User: The surface this minibinder covers is a loop-rich patch of charged and nonpolar side chains on a HAD domain-containing protein from Pseudonocardiaceae.

Target: MNTLVFLDIDGVLNPWAAQVCPPGYTEHRWRARKAWLSSAHGPALLALAERVDVELVWASSWAGDANVLAGKAIGLPPLRAVTFAGPHADTGPEWKFAAVGRFAYGRPLVWFDDDFDLRPGARERFLRRRDQPTLLVPVDPAVGLTQEHLDAVAG

Starting binder: DREERLIERFYAQAKELFKRYDPEDSELEREFDRLFEAVLKKHAGKGGSIEDLEKDLQDAFSEFMKELKRVLRRRAERR

Backbone model:
């Protein structure tokens, strides 16, 4: 079974903790959202998906905006998305862990996210419950997703 | 009603976060109130579907979560 690669937006594609818009990023503004995004990320993620035979999946609080706004801005086609309901989607990875676990049941996974340790112990409990290969890749929200992170998947 | 319950769920979650992380700065609560009051004022003035309200509240809550994470990062750096 092919591996699922879960992508957060804020902190991963959008380095919200940086002091200024980083080099290679542009500022995007929509309604109540602002994000710094890089058009280099889409092609890099697609190249990874073709090379390693993985499926890219949104794991973000952006819901439908993930495809319509973020994905379009960085050059990704529509992806499947993990569904988060109500305000729980924004309380950190402990809520995401349950949703991602259900989506990836029986499948290997790699997951890029900036806040796996927001709630103490949640990362460890998730990993303990996994019975398939699982790689959690913490991304620094001041830097964002790098080629080094992508190379870790490609191995 | 459905809108009231929706709004209450967001406020309940925010209260849990304030209590859990025991913020040292009341600016987090003020920032949450600012973001949510703007959405609620817009909705009251223009109306719209409950789905539009939920989307706008989710967007505002996401912005609040980034500020909370900034505060937590600063605390961790000081330790």
């Amino acid at each position: 079974m092919n591996t699922l690669v879960f992508l957060d937006i804020d902190g991963v594609l959008n380095p919200w903790a940086a002091q200024v818009c980083p080099p290679g990023y542009t500022e995007h503004r929509w309604r109540a959202r602002k994000a710094w995004l890089s058009s280099a990320h889409g092609p890099a993620l697609l190249a990874l998906a073709e090379r390693v035979d993985v499926e890219l999946v949104w794991a973000s609080s952006w819901a439908g905006d993930a495809n319509v706004l973020a994905g379009k801005a960085i050059g990704l086609p529509p992806l499947r998305a993990v569904t988060f309901a109500g305000p729980h989607a924004d309380t950190g990875p402990e809520w995401k862990f349950a949703a991602v676990g259900r989506f990836a049941y029986g499948r290997p996974l790699v997951w890029f996210d900036d806040d796996f340790d927001l709630r103490p112990g949640a990362r460890e409990r998730f990993l303990r419950r996994r019975d398939q290969p699982t790689l959690l890749v913490p991304v620094d929200p001041a830097v964002g997703l790098t080629q080094e992170h992508l190379d870790a998947v490609a191995g | 009603d459905r809108e009231e319950r929706l709004i209450e769920r967001f406020y309940a979650q925010a209260k849990e976060l304030f209590k859990r992380y025991d913020p040292e700065d009341s600016e987090l609560e003020r920032e949450f109130d600012r973001l949510f009051e703007a959405v609620l004022k817009k909705h009251a003035g223009k109306g719209g579907s409950i789905e539009d309200l939920e989307k706008d509240l989710q967007d505002a809550f996401s912005e609040f979560m980034k500020e909370l994470k900034r505060v937590l990062r600063r605390r961790a750096e000081r330790r």

How should I read the results?

Advisor: Every structure and every gain, loss or tie is a computed estimate, not a measurement. Each round mutates the best binder so far, the parent sequence, and is compared with it.

User: What do p.Phe61Tyr and p.Lys66Thr do? In helix 3, Phe61 rests against target Asp90, while Lys66 lies on target Trp16 and pairs with Asp10.

Advisor: The modelled interaction gets much weaker, with no reliable pose. Threonine lacks lysine's reach and charge, though the added hydroxyl at 61 could also matter.

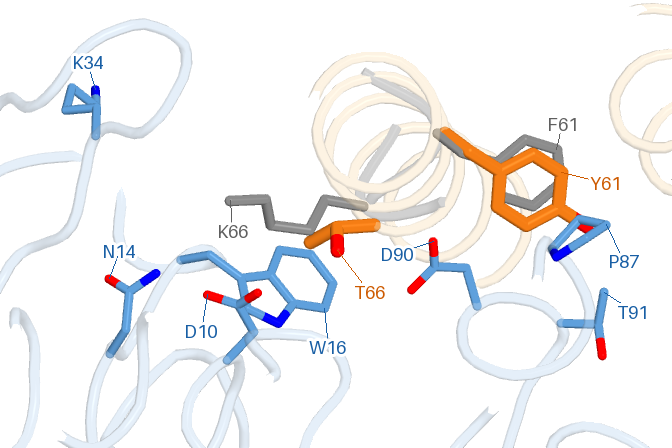
Mutations p.Lys66Thr and p.Phe61Tyr overlaid on the parent pose near target Asp10, Trp16 and Asp90, with old side chains gray, new ones orange and target residues blue. The close-ups each come from a single predicted structure, whose polar contacts are dashed; the text counts only contacts that most of the models share.

User: And p.Phe61Leu with p.Arg70Tyr? Arg70, also in helix 3, leans on target Trp16.

Advisor: This pair greatly weakens the modelled interaction and leaves the binder's placement uncertain. Leucine may underfill the space at 61, or tyrosine may fit Trp16 less well than flexible arginine.

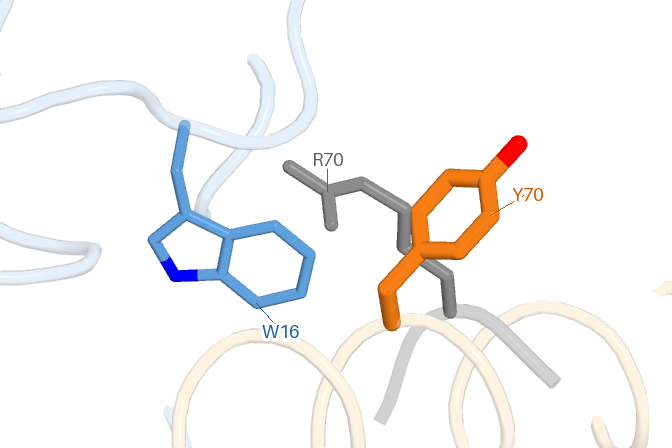
Mutation p.Arg70Tyr beside target Trp16.

User: What about p.Phe61Trp and p.Arg70Phe, at those same contacts with target Asp90 and Trp16?

Advisor: Again the modelled interaction is far weaker, and no dependable pose emerges. Tryptophan adds bulk and phenylalanine removes a charge, but neither change is isolated.

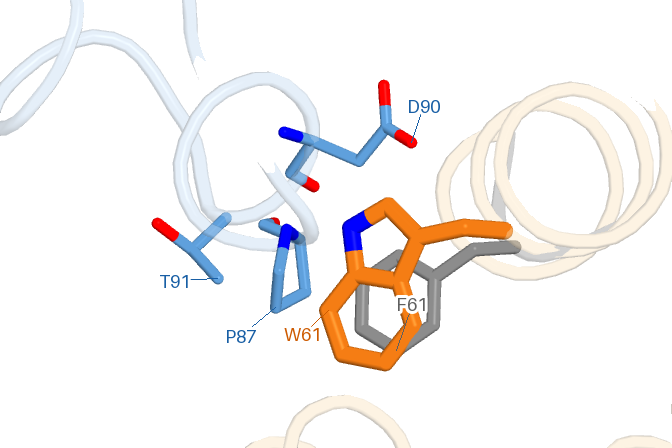
Mutation p.Phe61Trp overlaid on the parent pose near target Pro87, Asp90 and Thr91.

User: Next are p.Lys55Leu and p.Ser62Asp in helix 3. Lys55 pairs with target Asp65 but sits near positive Arg31; Ser62 grazes target Arg33, Ser61 and Asp90.

Advisor: The modelled interaction gets stronger, and both mutations enter the parent sequence. Asp62 forms a salt bridge with target Arg33 and a hydrogen bond with Ser61, despite negative Asp10 nearby. Leu55 only brushes target Arg31 and Asp65. The new polar contacts and reduced repulsion at Arg31 may both contribute.

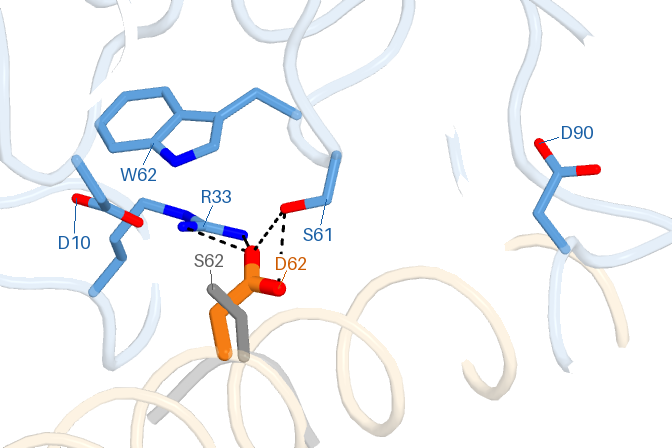
Mutation p.Ser62Asp among target Asp10, Arg33 and Ser61.

User: How do p.Glu63Arg and p.Lys66Arg fare? Glu63 skims target Lys34, and Lys66 holds target Asp10 and Trp16.

Advisor: They make the modelled interaction much weaker. Arg66 keeps both partners and Arg63 hardly reaches target Ala32, while binder Asp59 loses a salt bridge to target Arg31. Extra positive charge near the target's basic residues may be the problem.

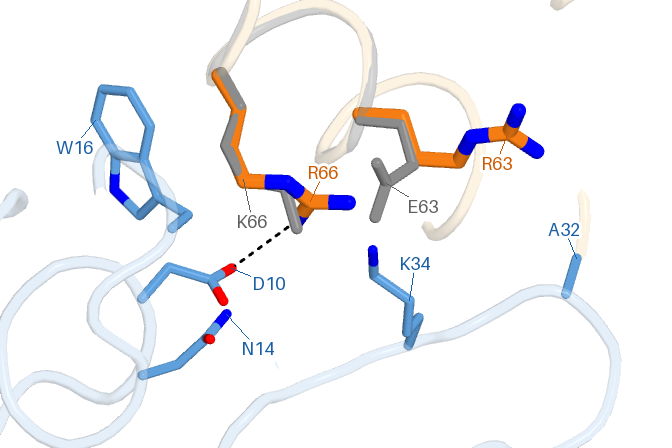
Mutations p.Lys66Arg and p.Glu63Arg near target Asp10, Trp16, Ala32 and Lys34.

User: In helix 1, what about p.Gln13His and p.Leu17Arg? Gln13 rests on target Thr91, and Leu17 just reaches target Arg119.

Advisor: The modelled interaction weakens sharply, and the binder shifts. His13 meets target His88; Arg17 meets target Thr91 and pairs with Asp90, but lies near positive Arg119. Binder Tyr21 loses its hydrogen bond to target Leu118, and binder Lys69 its bridge to target Asp114, which probably outweighs the new pairing.

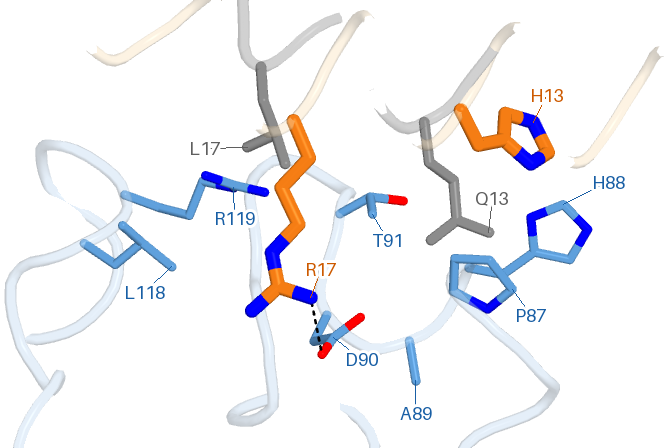
Mutations p.Gln13His and p.Leu17Arg near target His88, Asp90, Thr91 and Arg119.

User: What does p.Asp62Tyr do? Asp62 bonds to target Arg33 and Ser61, close to Asp10.

Advisor: Alone, it leaves the modelled interaction far weaker, without a trustworthy pose. The salt bridge cannot form, and the ring probably crowds a pocket that accommodates serine or aspartate.

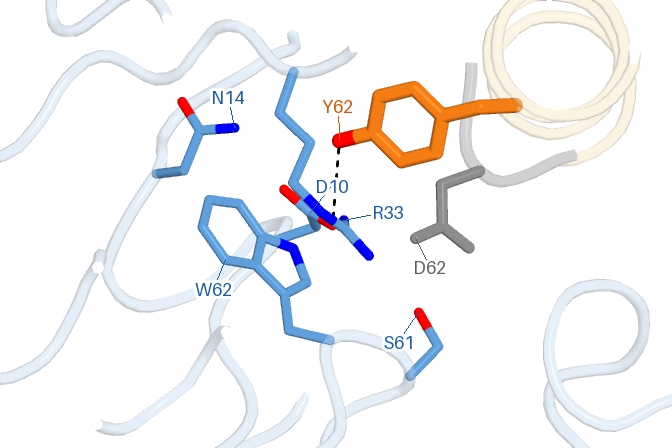
Mutation p.Asp62Tyr among target Asp10, Arg33 and Ser61.

User: And p.Lys69Leu? Lys69, in helix 3, lies against target Trp16 and pairs with Asp114 and Asp115.

Advisor: The modelled interaction becomes much weaker, and the pose is unresolved. Leucine offers nonpolar surface but nothing for the aspartates, so the positive charge appears important.

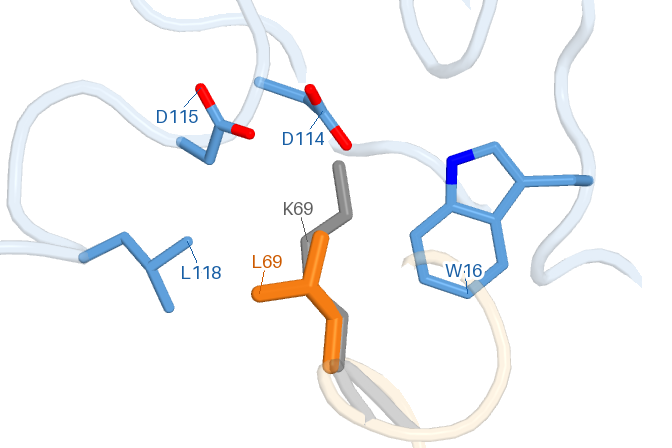
Mutation p.Lys69Leu overlaid on the parent pose near target Trp16, Asp114 and Asp115.

User: What about p.Arg9Glu and p.Tyr21Phe in helix 1? Arg9 has no consistent partner; Tyr21 rests on target Leu118 and hydrogen-bonds to its backbone.

Advisor: The modelled interaction is essentially unchanged, so the parent sequence stays. Phe21 keeps the packing without the bond. Glu9 touches target Pro87 and hydrogen-bonds to His88, while binder Leu6 and Phe10 settle on target Pro87 and Gly86. These gains may offset the loss.

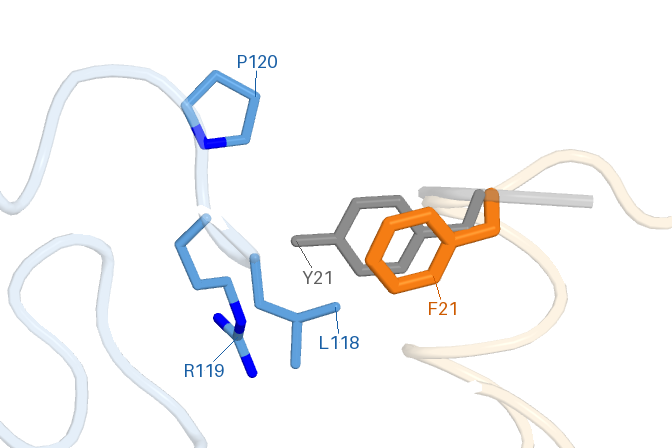
Mutation p.Tyr21Phe beside target Leu118, Arg119 and Pro120.

User: How about p.Arg20Tyr? Arg20, in helix 1, presses against target Arg119, a like charge.

Advisor: Here the modelled interaction strengthens, and Tyr20 is carried forward. Its ring sits on target Pro120. Binder Glu16 now meets target Arg119, and binder Leu17 and Leu68 reach target Leu118, though helix 3 loses contacts with target Arg33 and Trp16's backbone. Trading repulsion for ring-on-proline packing plausibly explains the gain.

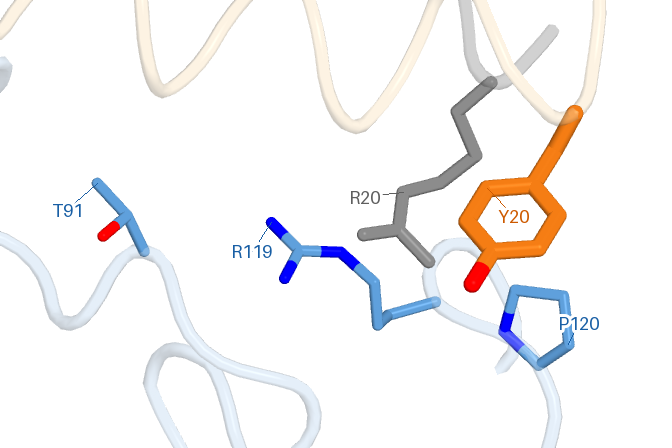
Mutation p.Arg20Tyr near target Arg119 and Pro120.

User: Next come p.Leu6Tyr and p.Arg73Glu. Leu6, in helix 1, touches target Pro87; Arg73, in helix 3, pairs with target Asp140.

Advisor: A much weaker modelled interaction results, with no convincing pose. Glutamate would repel Asp140, although tyrosine's bulk could share the blame.

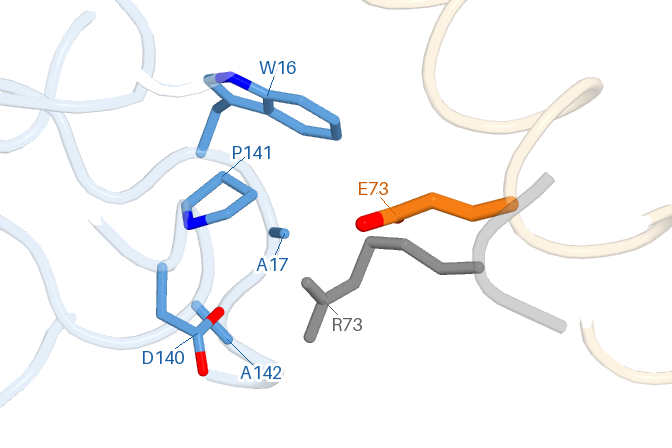
Mutation p.Arg73Glu near target Trp16 and Asp140.

User: And p.Leu17Phe with p.Glu54Met? Leu17 now lies on target Leu118, and Glu54, in helix 3, grazes target Pro87.

Advisor: The modelled interaction gets far weaker. Phe17 reaches target Trp95, and Met54 finds no lasting partner. Binder Tyr20 and Tyr21 gain contact with target Arg119, while binder Glu16 and Leu68 lose their contacts with target Arg119 and Leu118. This reshuffling does not clearly explain so large a drop.

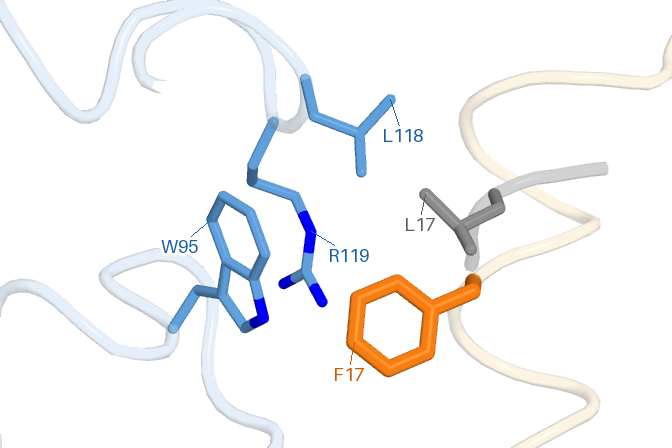
Mutation p.Leu17Phe near target Trp95, Leu118 and Arg119.

User: What does p.Tyr21Phe do by itself? Tyr21 still packs against target Leu118 and bonds to its backbone.

Advisor: In this parent sequence, the modelled interaction gets weaker. Phe21 has no steady contact, and binder Leu17 also leaves target Leu118, despite gains elsewhere. The hydroxyl probably pins this end of helix 1; the earlier tie involves Glu9 and Arg20, which may mask its loss.

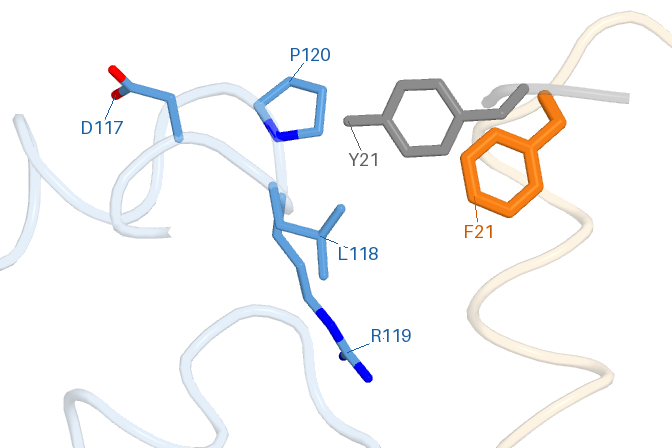
Mutation p.Tyr21Phe near target Leu118 and Arg119.

User: What about p.Glu54Ser and p.Asp56Trp in helix 3? The old residues only brush target Pro87 and Arg31, respectively.

Advisor: The modelled interaction is greatly weakened, and no pose is reliable. Such light contacts explain little, though losing negative charge near Arg31 might contribute.

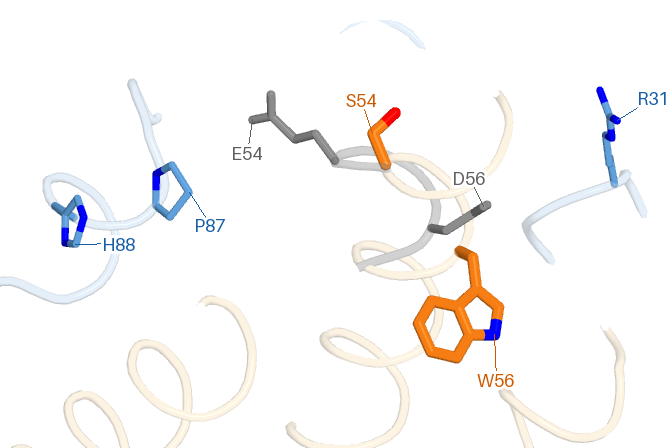
Mutations p.Glu54Ser and p.Asp56Trp near target Arg31, Pro87 and His88.

User: And p.Gln58Pro? Gln58, within helix 3, hydrogen-bonds to the backbone of target Gly86.

Advisor: It makes the modelled interaction far weaker. The binder adopts a different pose, with Pro58 skimming the target around Arg31 and Arg33. Proline cannot donate that hydrogen bond and probably distorts the helix.

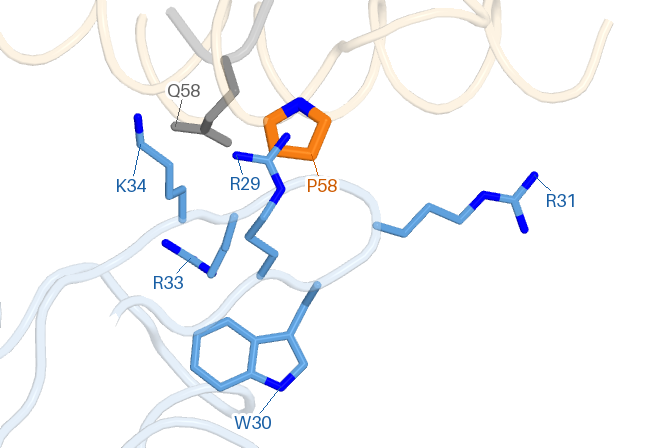
Mutation p.Gln58Pro near target Trp30, Arg31 and Arg33, with the parent binder overlaid on the new pose.

User: How do p.Gln58His and p.Lys69Val fare? Gln58 bonds to target Gly86, and Lys69 holds target Trp16, Asp114 and Asp115.

Advisor: Together they weaken the modelled interaction severely, leaving the pose in doubt. Valine, like leucine, removes the charge at 69, which may suffice; histidine's effect is unknown.

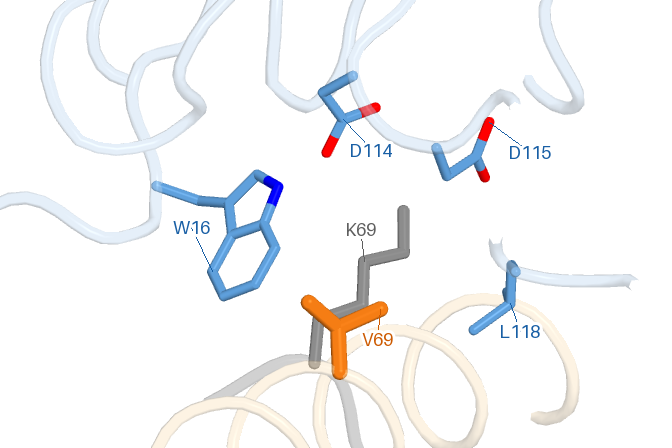
Mutation p.Lys69Val near target Trp16, Asp114 and Asp115.

User: What about p.Phe10Arg and p.Lys66Ile? Phe10, in helix 1, rests on target Gly86; Lys66 lies on target Trp16 and pairs with Asp10.

Advisor: The modelled interaction weakens. Ile66 still touches both residues but forms no salt bridge, and Arg10 has no stable partner. Binder Leu17 and Leu55 also lose packing. Either the missing charge or the missing ring could be responsible.

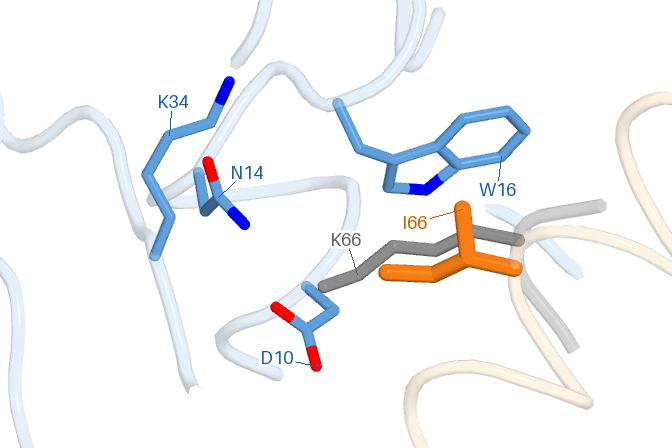
Mutation p.Lys66Ile beside target Asp10 and Trp16.

User: And p.Phe10Tyr with p.Asp59Ala? Phe10 touches target Gly86, while Asp59, in helix 3, forms salt bridges with target Arg31 and Arg33.

Advisor: The modelled interaction gets stronger, and both join the parent sequence. Tyr10 lies on target Pro87, and Ala59 nestles against both arginines. Binder Asp52 and Asp56 take over pairing with target Arg31, although binder Lys42 nears it and contacts with target Leu118 and Arg119 thin out. Closer packing may compensate, but neither mutation can be credited alone.

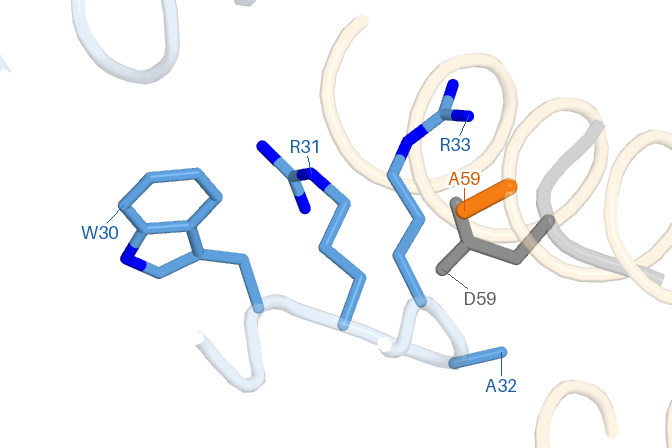
Mutation p.Asp59Ala beside target Arg31 and Arg33.

User: What do p.Gln13Met and p.Ala59Met do? Gln13 now grazes target Pro87 and Thr91, and Ala59 sits against target Arg31 and Arg33.

Advisor: The modelled interaction turns weaker. Met13 touches target Ala89 and Thr91, and Met59 adds target Ala32. However, binder Asp62 and Glu63 stop packing on target Arg33, and binder Arg70 loses a hydrogen bond to target Trp16's backbone. Met59 may prop the helix away, though Met13 could contribute.

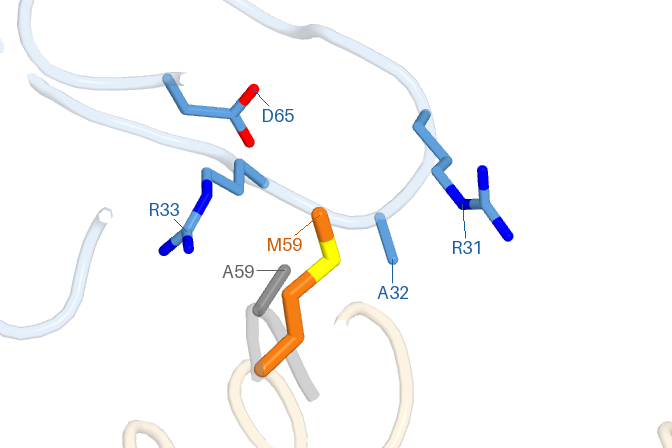
Mutation p.Ala59Met near target Arg31, Ala32 and Arg33.

User: Which design comes out best?

Advisor: The one carrying p.Phe10Tyr, p.Arg20Tyr, p.Lys55Leu, p.Asp59Ala and p.Ser62Asp. Its modelled interaction is much stronger than the starting binder's, and its interface is confidently predicted.

Final binder: DREERLIERYYAQAKELFKYYDPEDSELEREFDRLFEAVLKKHAGKGGSIEDLELDLQAAFDEFMKELKRVLRRRAERR

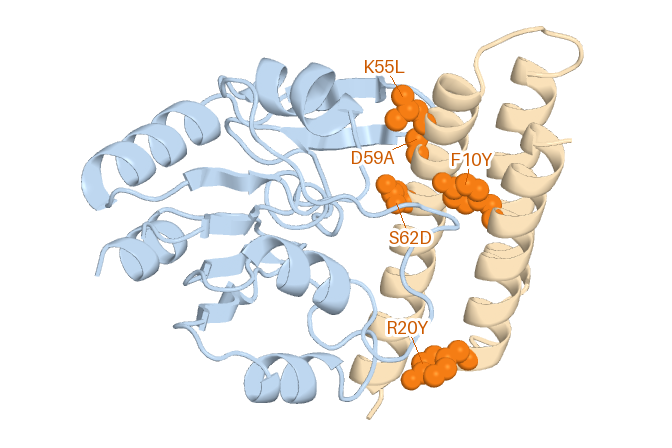
The final complex, with the target pale blue, the binder pale orange and side chains that differ from the start as orange spheres.

User: What does this target want from a binder?

Advisor: The predictions favor a helix 3 with complementary charges. Long, positive side chains at binder positions 66, 69, 70 and 73 serve target Asp10, Trp16, Asp115 and Asp140, with the clearest evidence for Lys69. Binder Asp52, Asp56 and Asp62 pair with target Arg31 and Arg33, alongside nonpolar Leu55 and small Ala59, while binder Gln58 rests on target Ser61.

On helix 1, they favor tyrosines: at 10 against target Pro87, at 20 against Pro120, and at 21 with its hydroxyl bonding to Leu118's backbone.

They disfavor positive charges facing the target's arginines, a nonpolar residue at 69, a bulky ring at 62 and proline within helix 3. Stripping the charge from 66 or 73, enlarging 59 and replacing Phe61 also look unfavorable, though those changes only appear alongside other mutations.